Our target was a winged helix-turn-helix domain-containing protein from Halobacteria, and the sequence used may represent just one domain of it. The site lay mainly on a pair of strands and the loop between them, with help from nearby helices and the short loop joining those. The binder was an antibody Fv, made of a heavy-chain and a light-chain variable domain.

Target sequence: MCTGAHRSPTADQPPSIDGSPPSVKLVYKTLEYEGPLTQKQLVEQTNLARPTVSNALSELERDGLVSERFYVQDARQRLYVLETDG

Starting antibody: VH: EVQLVESGGGLVKPGGSLRLSCAASGFTFSDHIMHWVRQTPEKRLEWVATINSDGDEKYFPDSVKGRFTISRDNAKNSLYLQMNSLRAEDTAVYYCARFPTIDDGGRTINKNVWGQGTTVTVSS VL: DIVMTQTPLSLSVTPGQPASISCKSSQRLLHDKGNYAVNWYLQKPGQSPQLLIYYASNRASGVPDRFSGSGSGTDFTLKISRVEAEDVGVYYCMQTLMVPLTFGGGTKVEIK

The two are predicted to dock like this:
């Protein structure tokens, strides 16, 4: 169950992803819905190929929409988290 | 027996410096991410620093970034916190700690270790 | 940063009665299949914090079964089925998913 059913098709996205490939949008929305995730978890949840997830994350990081954080539970991986600029 | 023992606390004037030490025993210190956590007089717990097992990644909250440095000596099973430019709000009991994490096989390491704490008082 | 909001601030409990403490996080704390990176600690008077519950619902070694943790996503609960005198102290939740590591504000439990 999404955070309620409120991850609606009509929810506003930041303008910087409106023209992005569907894979980038899917990764963004998955992080929005599920919270911080590793690249491995994103592959599992989106069913995208690992290079596709990696490229999507790189684009989102370049645009300042996603950052990586130190994953205390497994230092060999990083968590990716949406940046909510105020 | 797994044990962490902090030392080096004391009274210091604002702007001063202090170095805390933590001696570890009873586990393979070099395998673990280590942390410093402080408890304010109001009993709030605040994370202060994290260092990875080989010492090349270090993390701090904004409140101490640039003033505090964490380091470790794996040969001596020791963890350190160098505190510079101390402020009244740094007054706290400082703990070194190892928190539970899942290992490579997905097994949880149940043993949580906090030291007894060392008191730092920053006062004129 | 992940904010951990802990309620209530204090509880005064008749011995033998249940107690419940809530911790809400500002982001989901999923570590791995049903494991949420939330720990619960008890700090008894004059002592360092001691682990009660790790990954939201697992009792640490030696912790009595009257303590239980539950929750998922952003909502986590510690329950004490029957409070005993030795349970007095301050309880804290903590997220261990990512730095900055963050704690709840604490819940002081007293016997009335």
């Amino acid at each position: 169950m999404c955070t309620g059913a409120h991850r609606s098709p009509t929810a506003d996205q930041p303008p910087s992803i409106d023209g992005s490939p569907p894979s980038v949008k899917l990764v963004y929305k998955t992080l929005e819905y599920e919270g911080p995730l590793t690249q491995k978890q994103l592959v599992e949840q989106t069913n995208l190929a690992r290079p596709t997830v990696s490229n999507a994350l790189s684009e989102l990081e370049r645009d300042g929409l996603v950052s990586e954080r130190f994953y205390v539970q497994d230092a060999r991986q990083r968590l990716y988290v949406l940046e909510t600029d105020g | 027996e797994v044990q962490l023992v902090e030392s080096g606390g004391g009274l210091v004037k604002p702007g001063g410096s202090l170095r805390l030490s933590c001696a570890a025993s009873g586990f393979t210190f070099s395998d673990h991410i280590m942390h410093w956590v402080r408890q304010t007089p109001e009993k709030r717990l605040e994370w202060v620093a994290t260092i990875n097992s080989d010492g090349d990644e270090k993390y701090f909250p904004d409140s101490v970034k640039g003033r505090f440095t964490i380091s470790r000596d794996n040969a001596k099973n020791s963890l350190y916190l160098q505190m510079n430019s101390l402020r009244a709000e740094d007054t706290a009991v400082y703990y070194c700690a190892r928190f539970p994490t899942i290992d490579d096989g997905g097994r949880t390491i149940n043993k949580n270790v906090w030291g007894q704490g060392t008191t730092v008082t920053v006062s004129s | 940063d992940i904010v951990m909001t802990q309620t209530p601030l204090s509880l005064s409990v008749t011995p033998g009665q249940p107690a419940s403490i809530s911790c809400k996080s500002s982001q989901r704390l999923l570590h791995d299949k049903g494991n949420y990176a939330v720990n619960w600690y008890l700090q008894k008077p004059g002592q360092s914090p001691q682990l009660l519950i790790y990954y939201a619902s697992n009792r640490a070694s030696g912790v009595p079964d009257r303590f239980s943790g539950s929750g998922s996503g952003t909502d986590f609960t510690l329950k004490i089925s029957r409070v005993e005198a030795e349970d007095v102290g301050v309880y804290y939740c903590m997220q261990t998913l990512m730095v900055p590591l963050t704690f709840g504000g604490g819940t002081k439990v007293e016997i009335k």

Residues were numbered sequentially along each chain, without an antibody numbering scheme. All the structures and binding outcomes here came from computation, and none was measured.

In the starting model, heavy-chain I33 and Y59 and light-chain V99 gathered around target F70. Light-chain L97 paired its backbone with that of target V72, while light-chain Y55 and T96 hydrogen-bonded to target Q73. Salt bridges reached target E34, R76 and R78. Each design was built on the current lead, meaning the best so far, and compared with it.

The first design changed light-chain L to W at position 101, and it ranked far worse. This CDR-L3 leucine had rested against target V72, whereas the tryptophan version could not be placed confidently on the target. The large double ring was probably too bulky for that space.

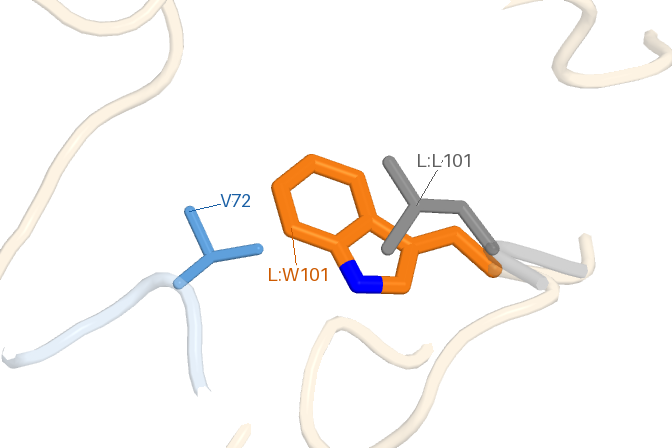
Light-chain L to W at position 101 beside target V72, with the old side chain gray, the new one orange and the target blue. In every panel, a dashed line is a polar contact in that particular model; the text follows the consensus of the predictions, so the two can differ.

Next came heavy-chain T to D at position 50, in CDR-H2, and computed binding went down sharply. The threonine had only grazed target F70, and with aspartate no reliable complex emerged. A charge next to an aromatic ring may have had to shed water without finding a partner in return.

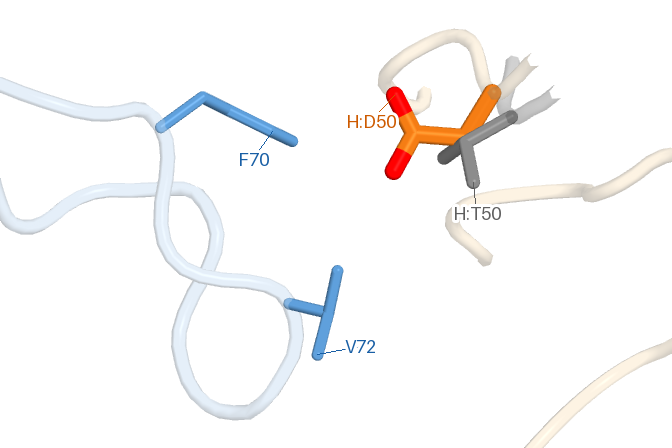
Heavy-chain T to D at position 50, with target F70 and V72.

The third design combined heavy-chain H to Y at position 35, heavy-chain P to T at position 100 and light-chain R to L at position 28, for a large predicted loss. Both original heavy-chain residues had been marginal contacts, but light-chain R28 had held target E34 through a salt bridge and a hydrogen bond. A leucine side chain could supply neither, although three edits and an uncertain complex left the cause open.

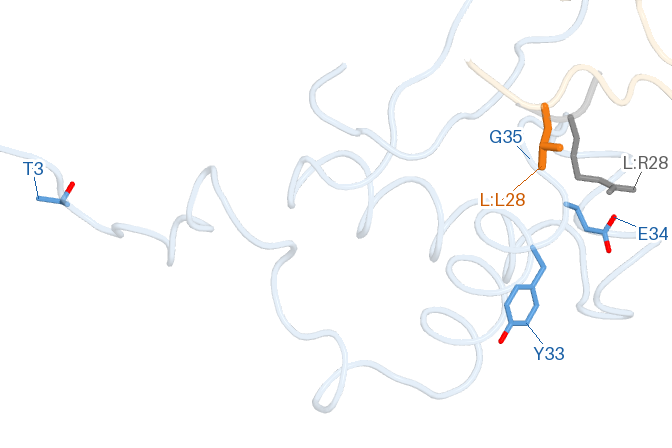
Light-chain R to L at position 28, near target Y33, E34 and G35.

With light-chain T to D at position 96, in CDR-L3, the modelled interaction got stronger, and this design became the current lead. Aspartate kept the hydrogen bonds that threonine had made to target Q73, so the local contacts did not explain the gain. Elsewhere, light-chain D1 picked up a salt bridge to target R69, and heavy-chain T101 lost its packing with target Q73.

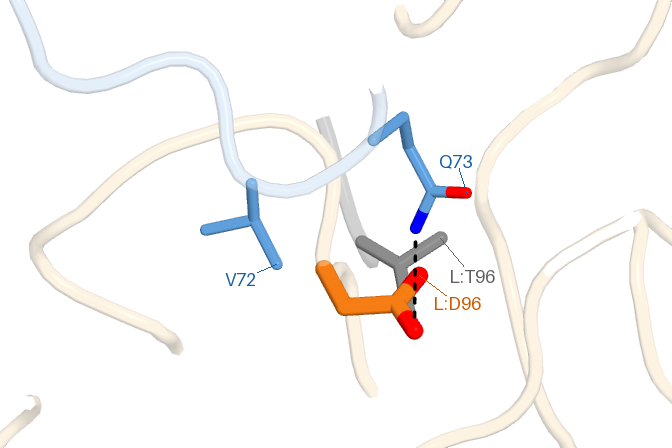
Light-chain T to D at position 96, with target V72 and Q73.

Heavy-chain T to Y at position 50 then went in with two light-chain edits, L to I at position 97 and M to E at position 98. The design ranked far worse and had no dependable binding geometry. Heavy-chain T50 had lain against target F70, light-chain L97 against target Y71 and L79, and light-chain M98 across target P36, R69, L79 and V81. A charge on that largely nonpolar patch was one plausible problem, and crowding from the other edits was another.

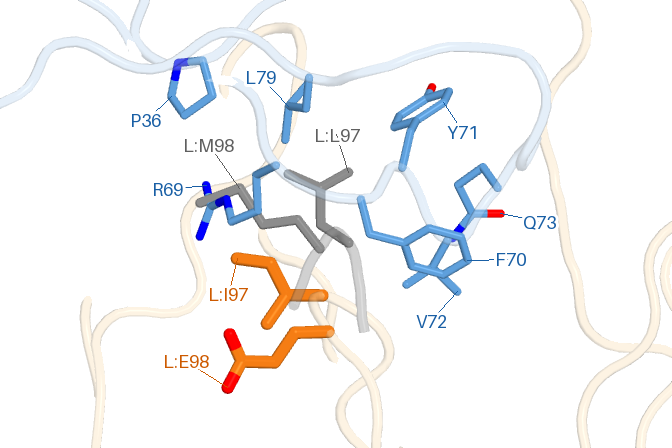
Light-chain M to E at position 98 and L to I at position 97, among target P36, R69, Y71 and L79.

Pairing heavy-chain E to Q at position 57 with light-chain V to F at position 99 made the modelled interaction much weaker. The neutral glutamine gave up a salt bridge to target R78. The phenylalanine kept valine's backbone bond and packing with target F70 and also reached target V72, but heavy-chain I33 came off target F70. The bigger ring may have disturbed its neighbors, though neither edit was tested alone.

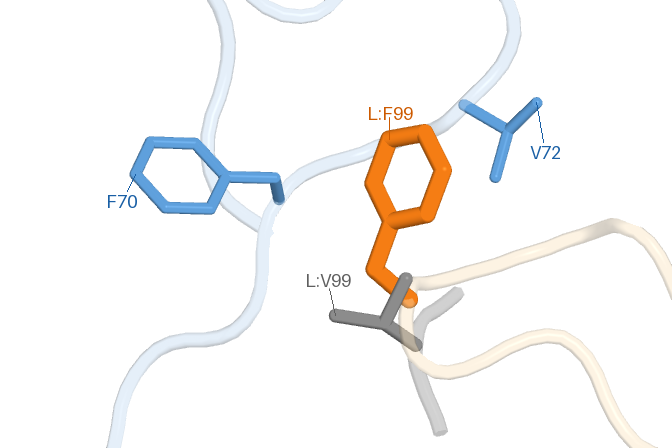
Light-chain V to F at position 99, against target F70 and V72.

The next design carried three heavy-chain edits: I to R at position 33, E to D at position 57 and Y to V at position 59. The predicted loss was large. The arginine bonded to the backbone of target V72 but lacked isoleucine's contact with target F70, which the new valine still touched. The shorter aspartate made no bridge to target R78, and several light-chain contacts with target Q73 went too, suggesting a broader shift in fit.

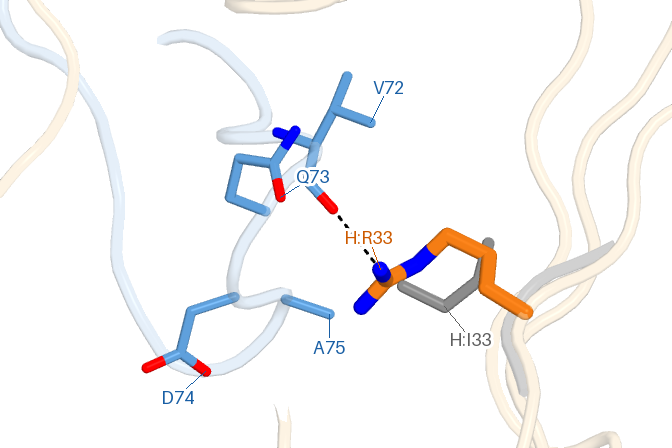
Heavy-chain I to R at position 33 near target V72 through A75, with the old binder laid onto the new pose.

Light-chain V to K at position 99, on its own, sent computed binding far down. Valine had nestled against target F70 while their backbones shared a hydrogen bond, and lysine yielded no trustworthy arrangement. Together with the phenylalanine design, this suggested a preference for a compact, nonpolar side chain.

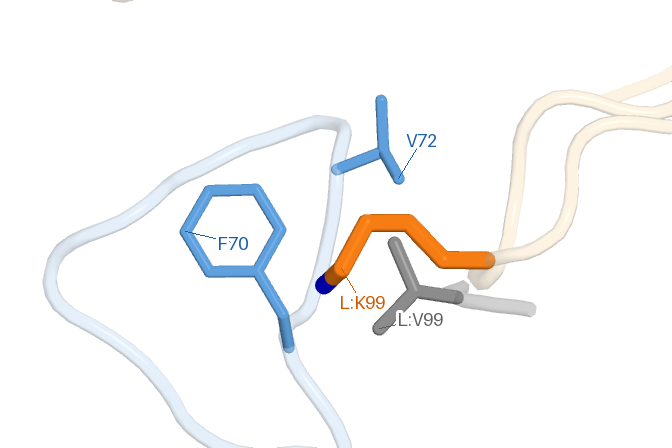
Light-chain V to K at position 99, with target F70 and V72.

Heavy-chain P to I at position 100 and light-chain H to N at position 31 gave a predicted gain, and both were carried into the current lead. Proline had brushed target Q73, while isoleucine made no lasting contact. In CDR-L1, asparagine hydrogen-bonded to target Q73 where histidine had bonded to target Y71, and neighboring light-chain D32 gained contacts with target Y71 and Q41. That loop may have settled into a better fit, but removing a proline from CDR-H3 could also have mattered.

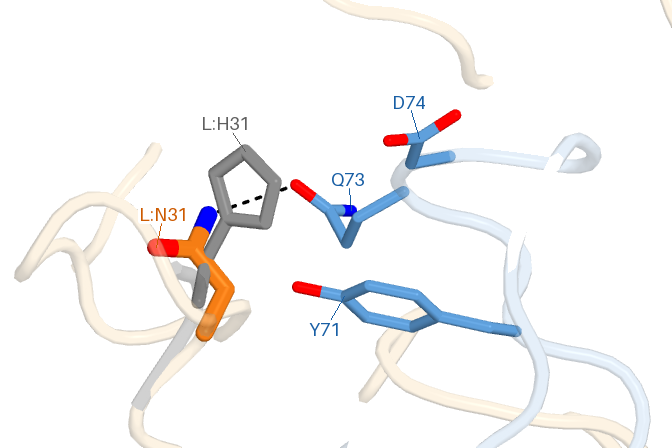
Light-chain H to N at position 31, beside target Y71, Q73 and D74.

Then came heavy-chain I to V at position 100, with light-chain D to R at position 32 and M to E at position 98. This design ranked far worse, and its placement on the target was unresolved. The isoleucine had held no steady contact, but light-chain D32 had hydrogen-bonded to target Y71 and Q77. Arginine might have suited nearby target D74 in charge while disrupting those bonds, and the loss of methionine's packing was again a suspect.

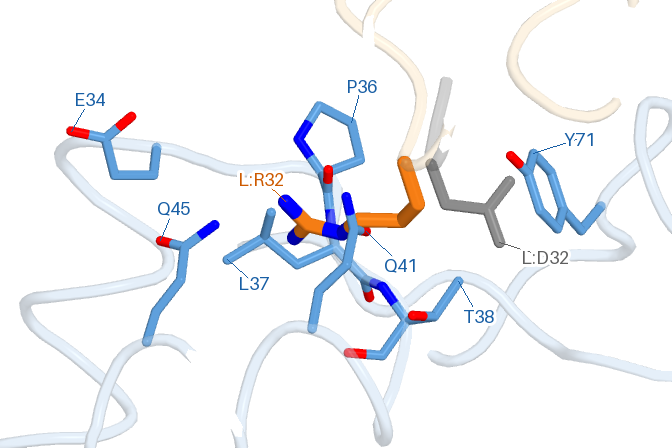
Light-chain D to R at position 32 near target T38, Q41 and Y71, with the variant laid onto the earlier design's pose.

Two light-chain edits, A to S at position 37 and M to F at position 98, left computed binding about level, so neither was kept. Serine replaced alanine's packing against target Q73 with a hydrogen bond. Phenylalanine covered target P36, R69, L79 and V81 just as methionine had, so that patch appeared to accept another large hydrophobic residue.

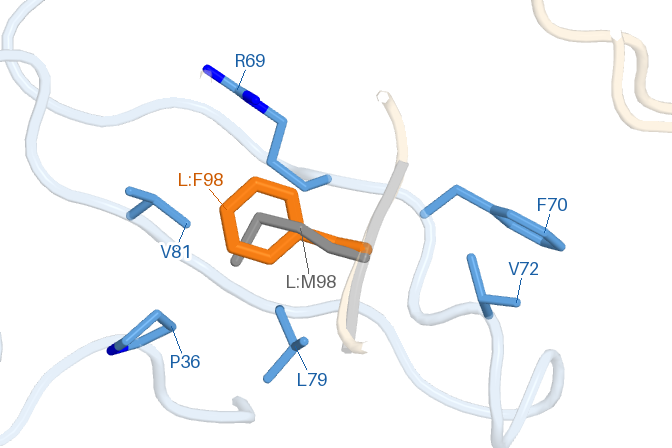
Light-chain M to F at position 98, over target P36, R69, L79 and V81.

Also in the light chain, R to H at position 28, D to T at position 32 and M to N at position 98 made the modelled interaction far weaker. No convincing complex was predicted. The original residues had supplied the salt bridge to target E34, hydrogen bonds to target Y71 and Q77, and cover for target L79 and V81. Losing any of these could have contributed.

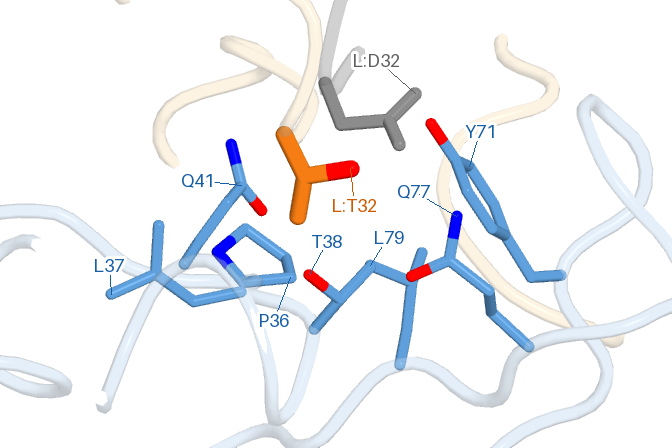
Light-chain D to T at position 32 near target Q41, Y71 and Q77, with the variant superimposed on the earlier design's pose.

Heavy-chain E to R at position 57, with light-chain V to L at position 38 and D to T at position 96, ranked better and became the current lead. Arginine exchanged the salt bridge to target R78 for packing against target F70 and a hydrogen bond to the backbone of target A75, roles that suited its long stem and polar tip. Light-chain position 38 made no steady contact either way, and the restored threonine kept the bonds to target Q73. Heavy-chain T50 also gained contact with target F70, as did heavy-chain I100 and T101 with target Q73. The credit belonged to the combination.

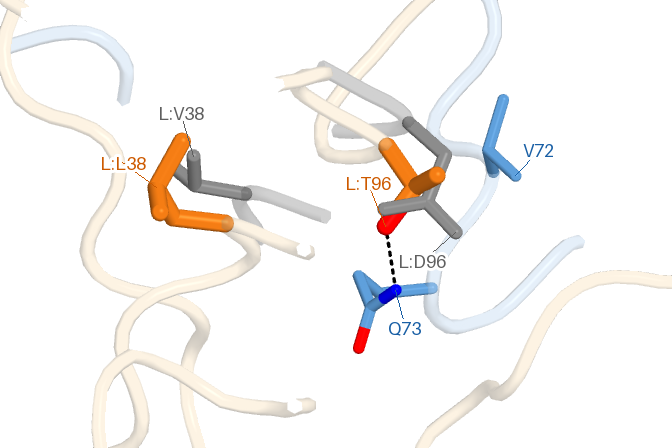
Light-chain D to T at position 96 and V to L at position 38, with target V72 and Q73.

In the heavy chain, I to D at position 33, R to K at position 57 and D to L at position 103 brought a large predicted loss. The isoleucine and arginine had both leaned on target F70, and the CDR-H3 aspartate had formed a salt bridge with target R76 that leucine could not make. The new complex was too uncertain to show which change mattered.

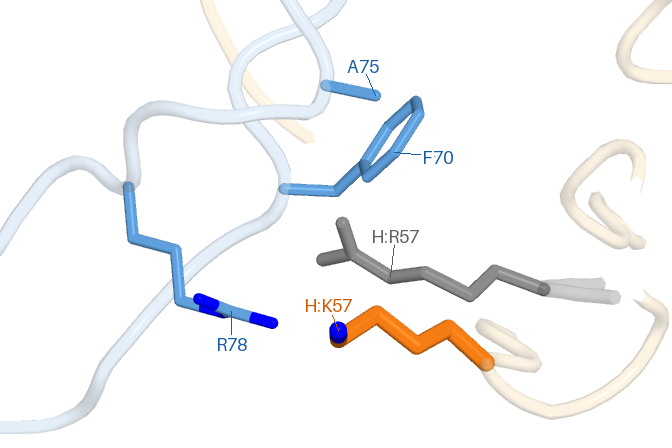
Heavy-chain R to K at position 57, near target F70, A75 and R78.

With heavy-chain I to S at position 102, plus light-chain Y to L at position 55 and P to E at position 100, computed binding went down steeply. Serine lost isoleucine's backbone bond to target Q73 and its packing with target Q73 and D74, while leucine lacked tyrosine's hydrogen bond to target Q73. Glutamate did form a salt bridge with target R69, which proline had only skimmed, but that apparently could not offset the losses.

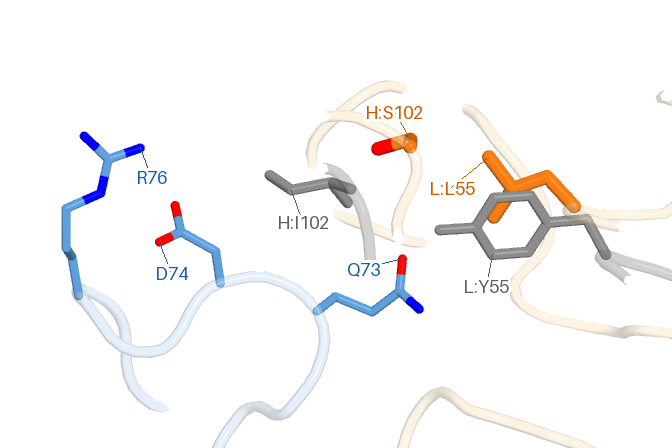
Heavy-chain I to S at position 102 and light-chain Y to L at position 55, around target Q73, D74 and R76.

Heavy-chain I to D at position 33 was then tried alone, ranked about the same and was not kept. Aspartate still touched target F70, and heavy-chain N52 joined it there. The earlier loss involving this edit therefore probably came from its companion edits, or from the three acting together.

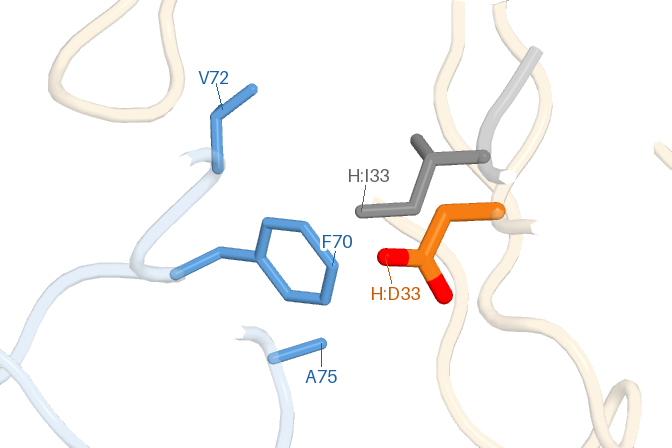
Heavy-chain I to D at position 33, with target F70, V72 and A75.

Heavy-chain I to N at position 102 and light-chain K to V at position 33 produced no clear predicted change, and the current lead stayed. Unlike the earlier serine, asparagine preserved the backbone bond and packing with target Q73, suggesting that these mattered more than the contact it lost with target D74. Neither residue at light-chain position 33 engaged the target consistently.

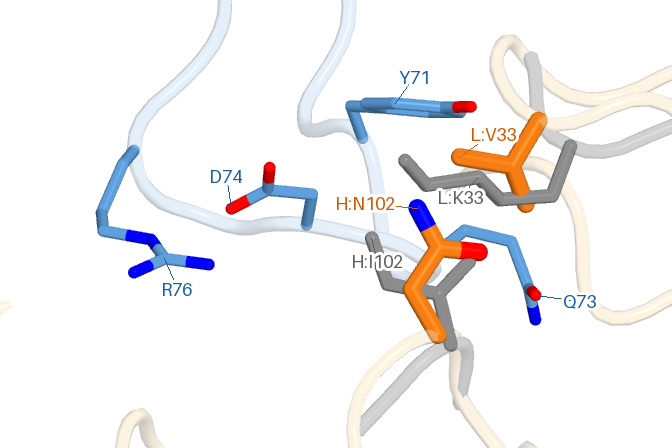
Heavy-chain I to N at position 102 and light-chain K to V at position 33, near target Y71, Q73, D74 and R76.

After light-chain Q to Y at position 27 and R to Y at position 28, the modelled interaction was much weaker. The first tyrosine kept glutamine's contact with target P36 and added target V81. The second hardly reached target E34, losing arginine's salt bridge and hydrogen bond. That seemed the likelier cause, although the edits were not separated.

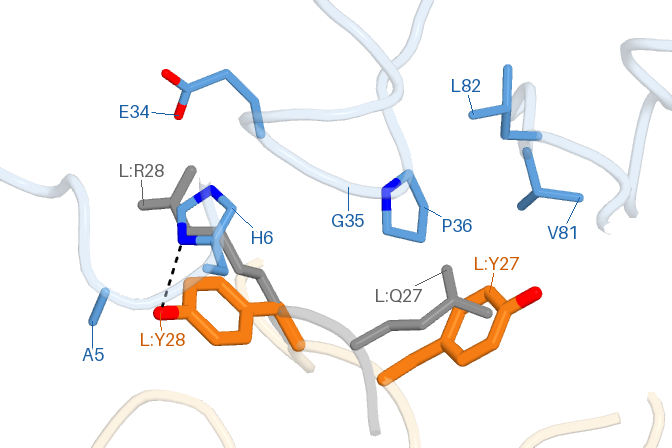
Light-chain R to Y at position 28 and Q to Y at position 27, beside target E34, P36 and V81.

The best design overall was thus the thirteenth, which ranked far better than the start and had a confidently predicted interface. It carried heavy-chain E to R at position 57 and P to I at position 100, and light-chain H to N at position 31 and V to L at position 38. Light-chain position 96 had returned to threonine.

Final antibody: VH: EVQLVESGGGLVKPGGSLRLSCAASGFTFSDHIMHWVRQTPEKRLEWVATINSDGDRKYFPDSVKGRFTISRDNAKNSLYLQMNSLRAEDTAVYYCARFITIDDGGRTINKNVWGQGTTVTVSS VL: DIVMTQTPLSLSVTPGQPASISCKSSQRLLNDKGNYALNWYLQKPGQSPQLLIYYASNRASGVPDRFSGSGSGTDFTLKISRVEAEDVGVYYCMQTLMVPLTFGGGTKVEIK

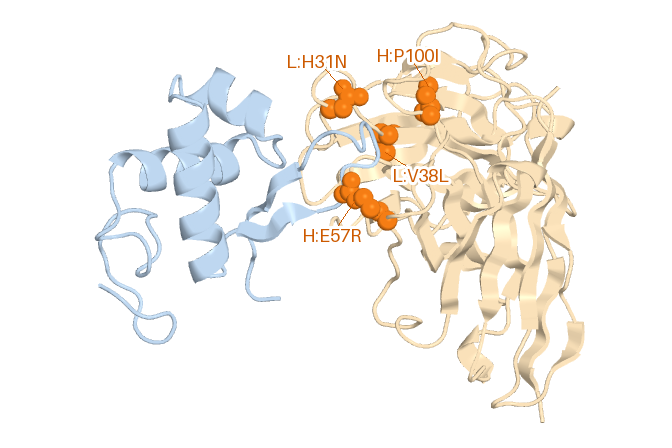
The whole final complex, with the target pale blue, the binder pale orange and side chains that differ from the start as orange spheres.

So what did this target want? The predictions favored close packing around target F70, from heavy-chain T50, R57 and Y59 and light-chain V99, with some freedom at heavy-chain position 33. Around target Q73 they favored hydrogen-bonding partners: light-chain N31 and Y55, threonine or aspartate at light-chain position 96, and the CDR-H3 backbone. In CDR-L3 they favored nonpolar side chains of the right size, with leucines at light-chain positions 97 and 101 and methionine or phenylalanine at 98. The best design also kept light-chain D32 bonded to target Y71 and Q77, and paired light-chain R28 with target E34 and heavy-chain D103 with target R76.

The clearest things to avoid, each from a single edit, were tryptophan at light-chain position 101, lysine at light-chain position 99 and aspartate at heavy-chain position 50. Combined edits argued, less directly, against replacing light-chain R28 or D32, putting a polar residue at light-chain position 98, or stripping away the contacts around target Q73.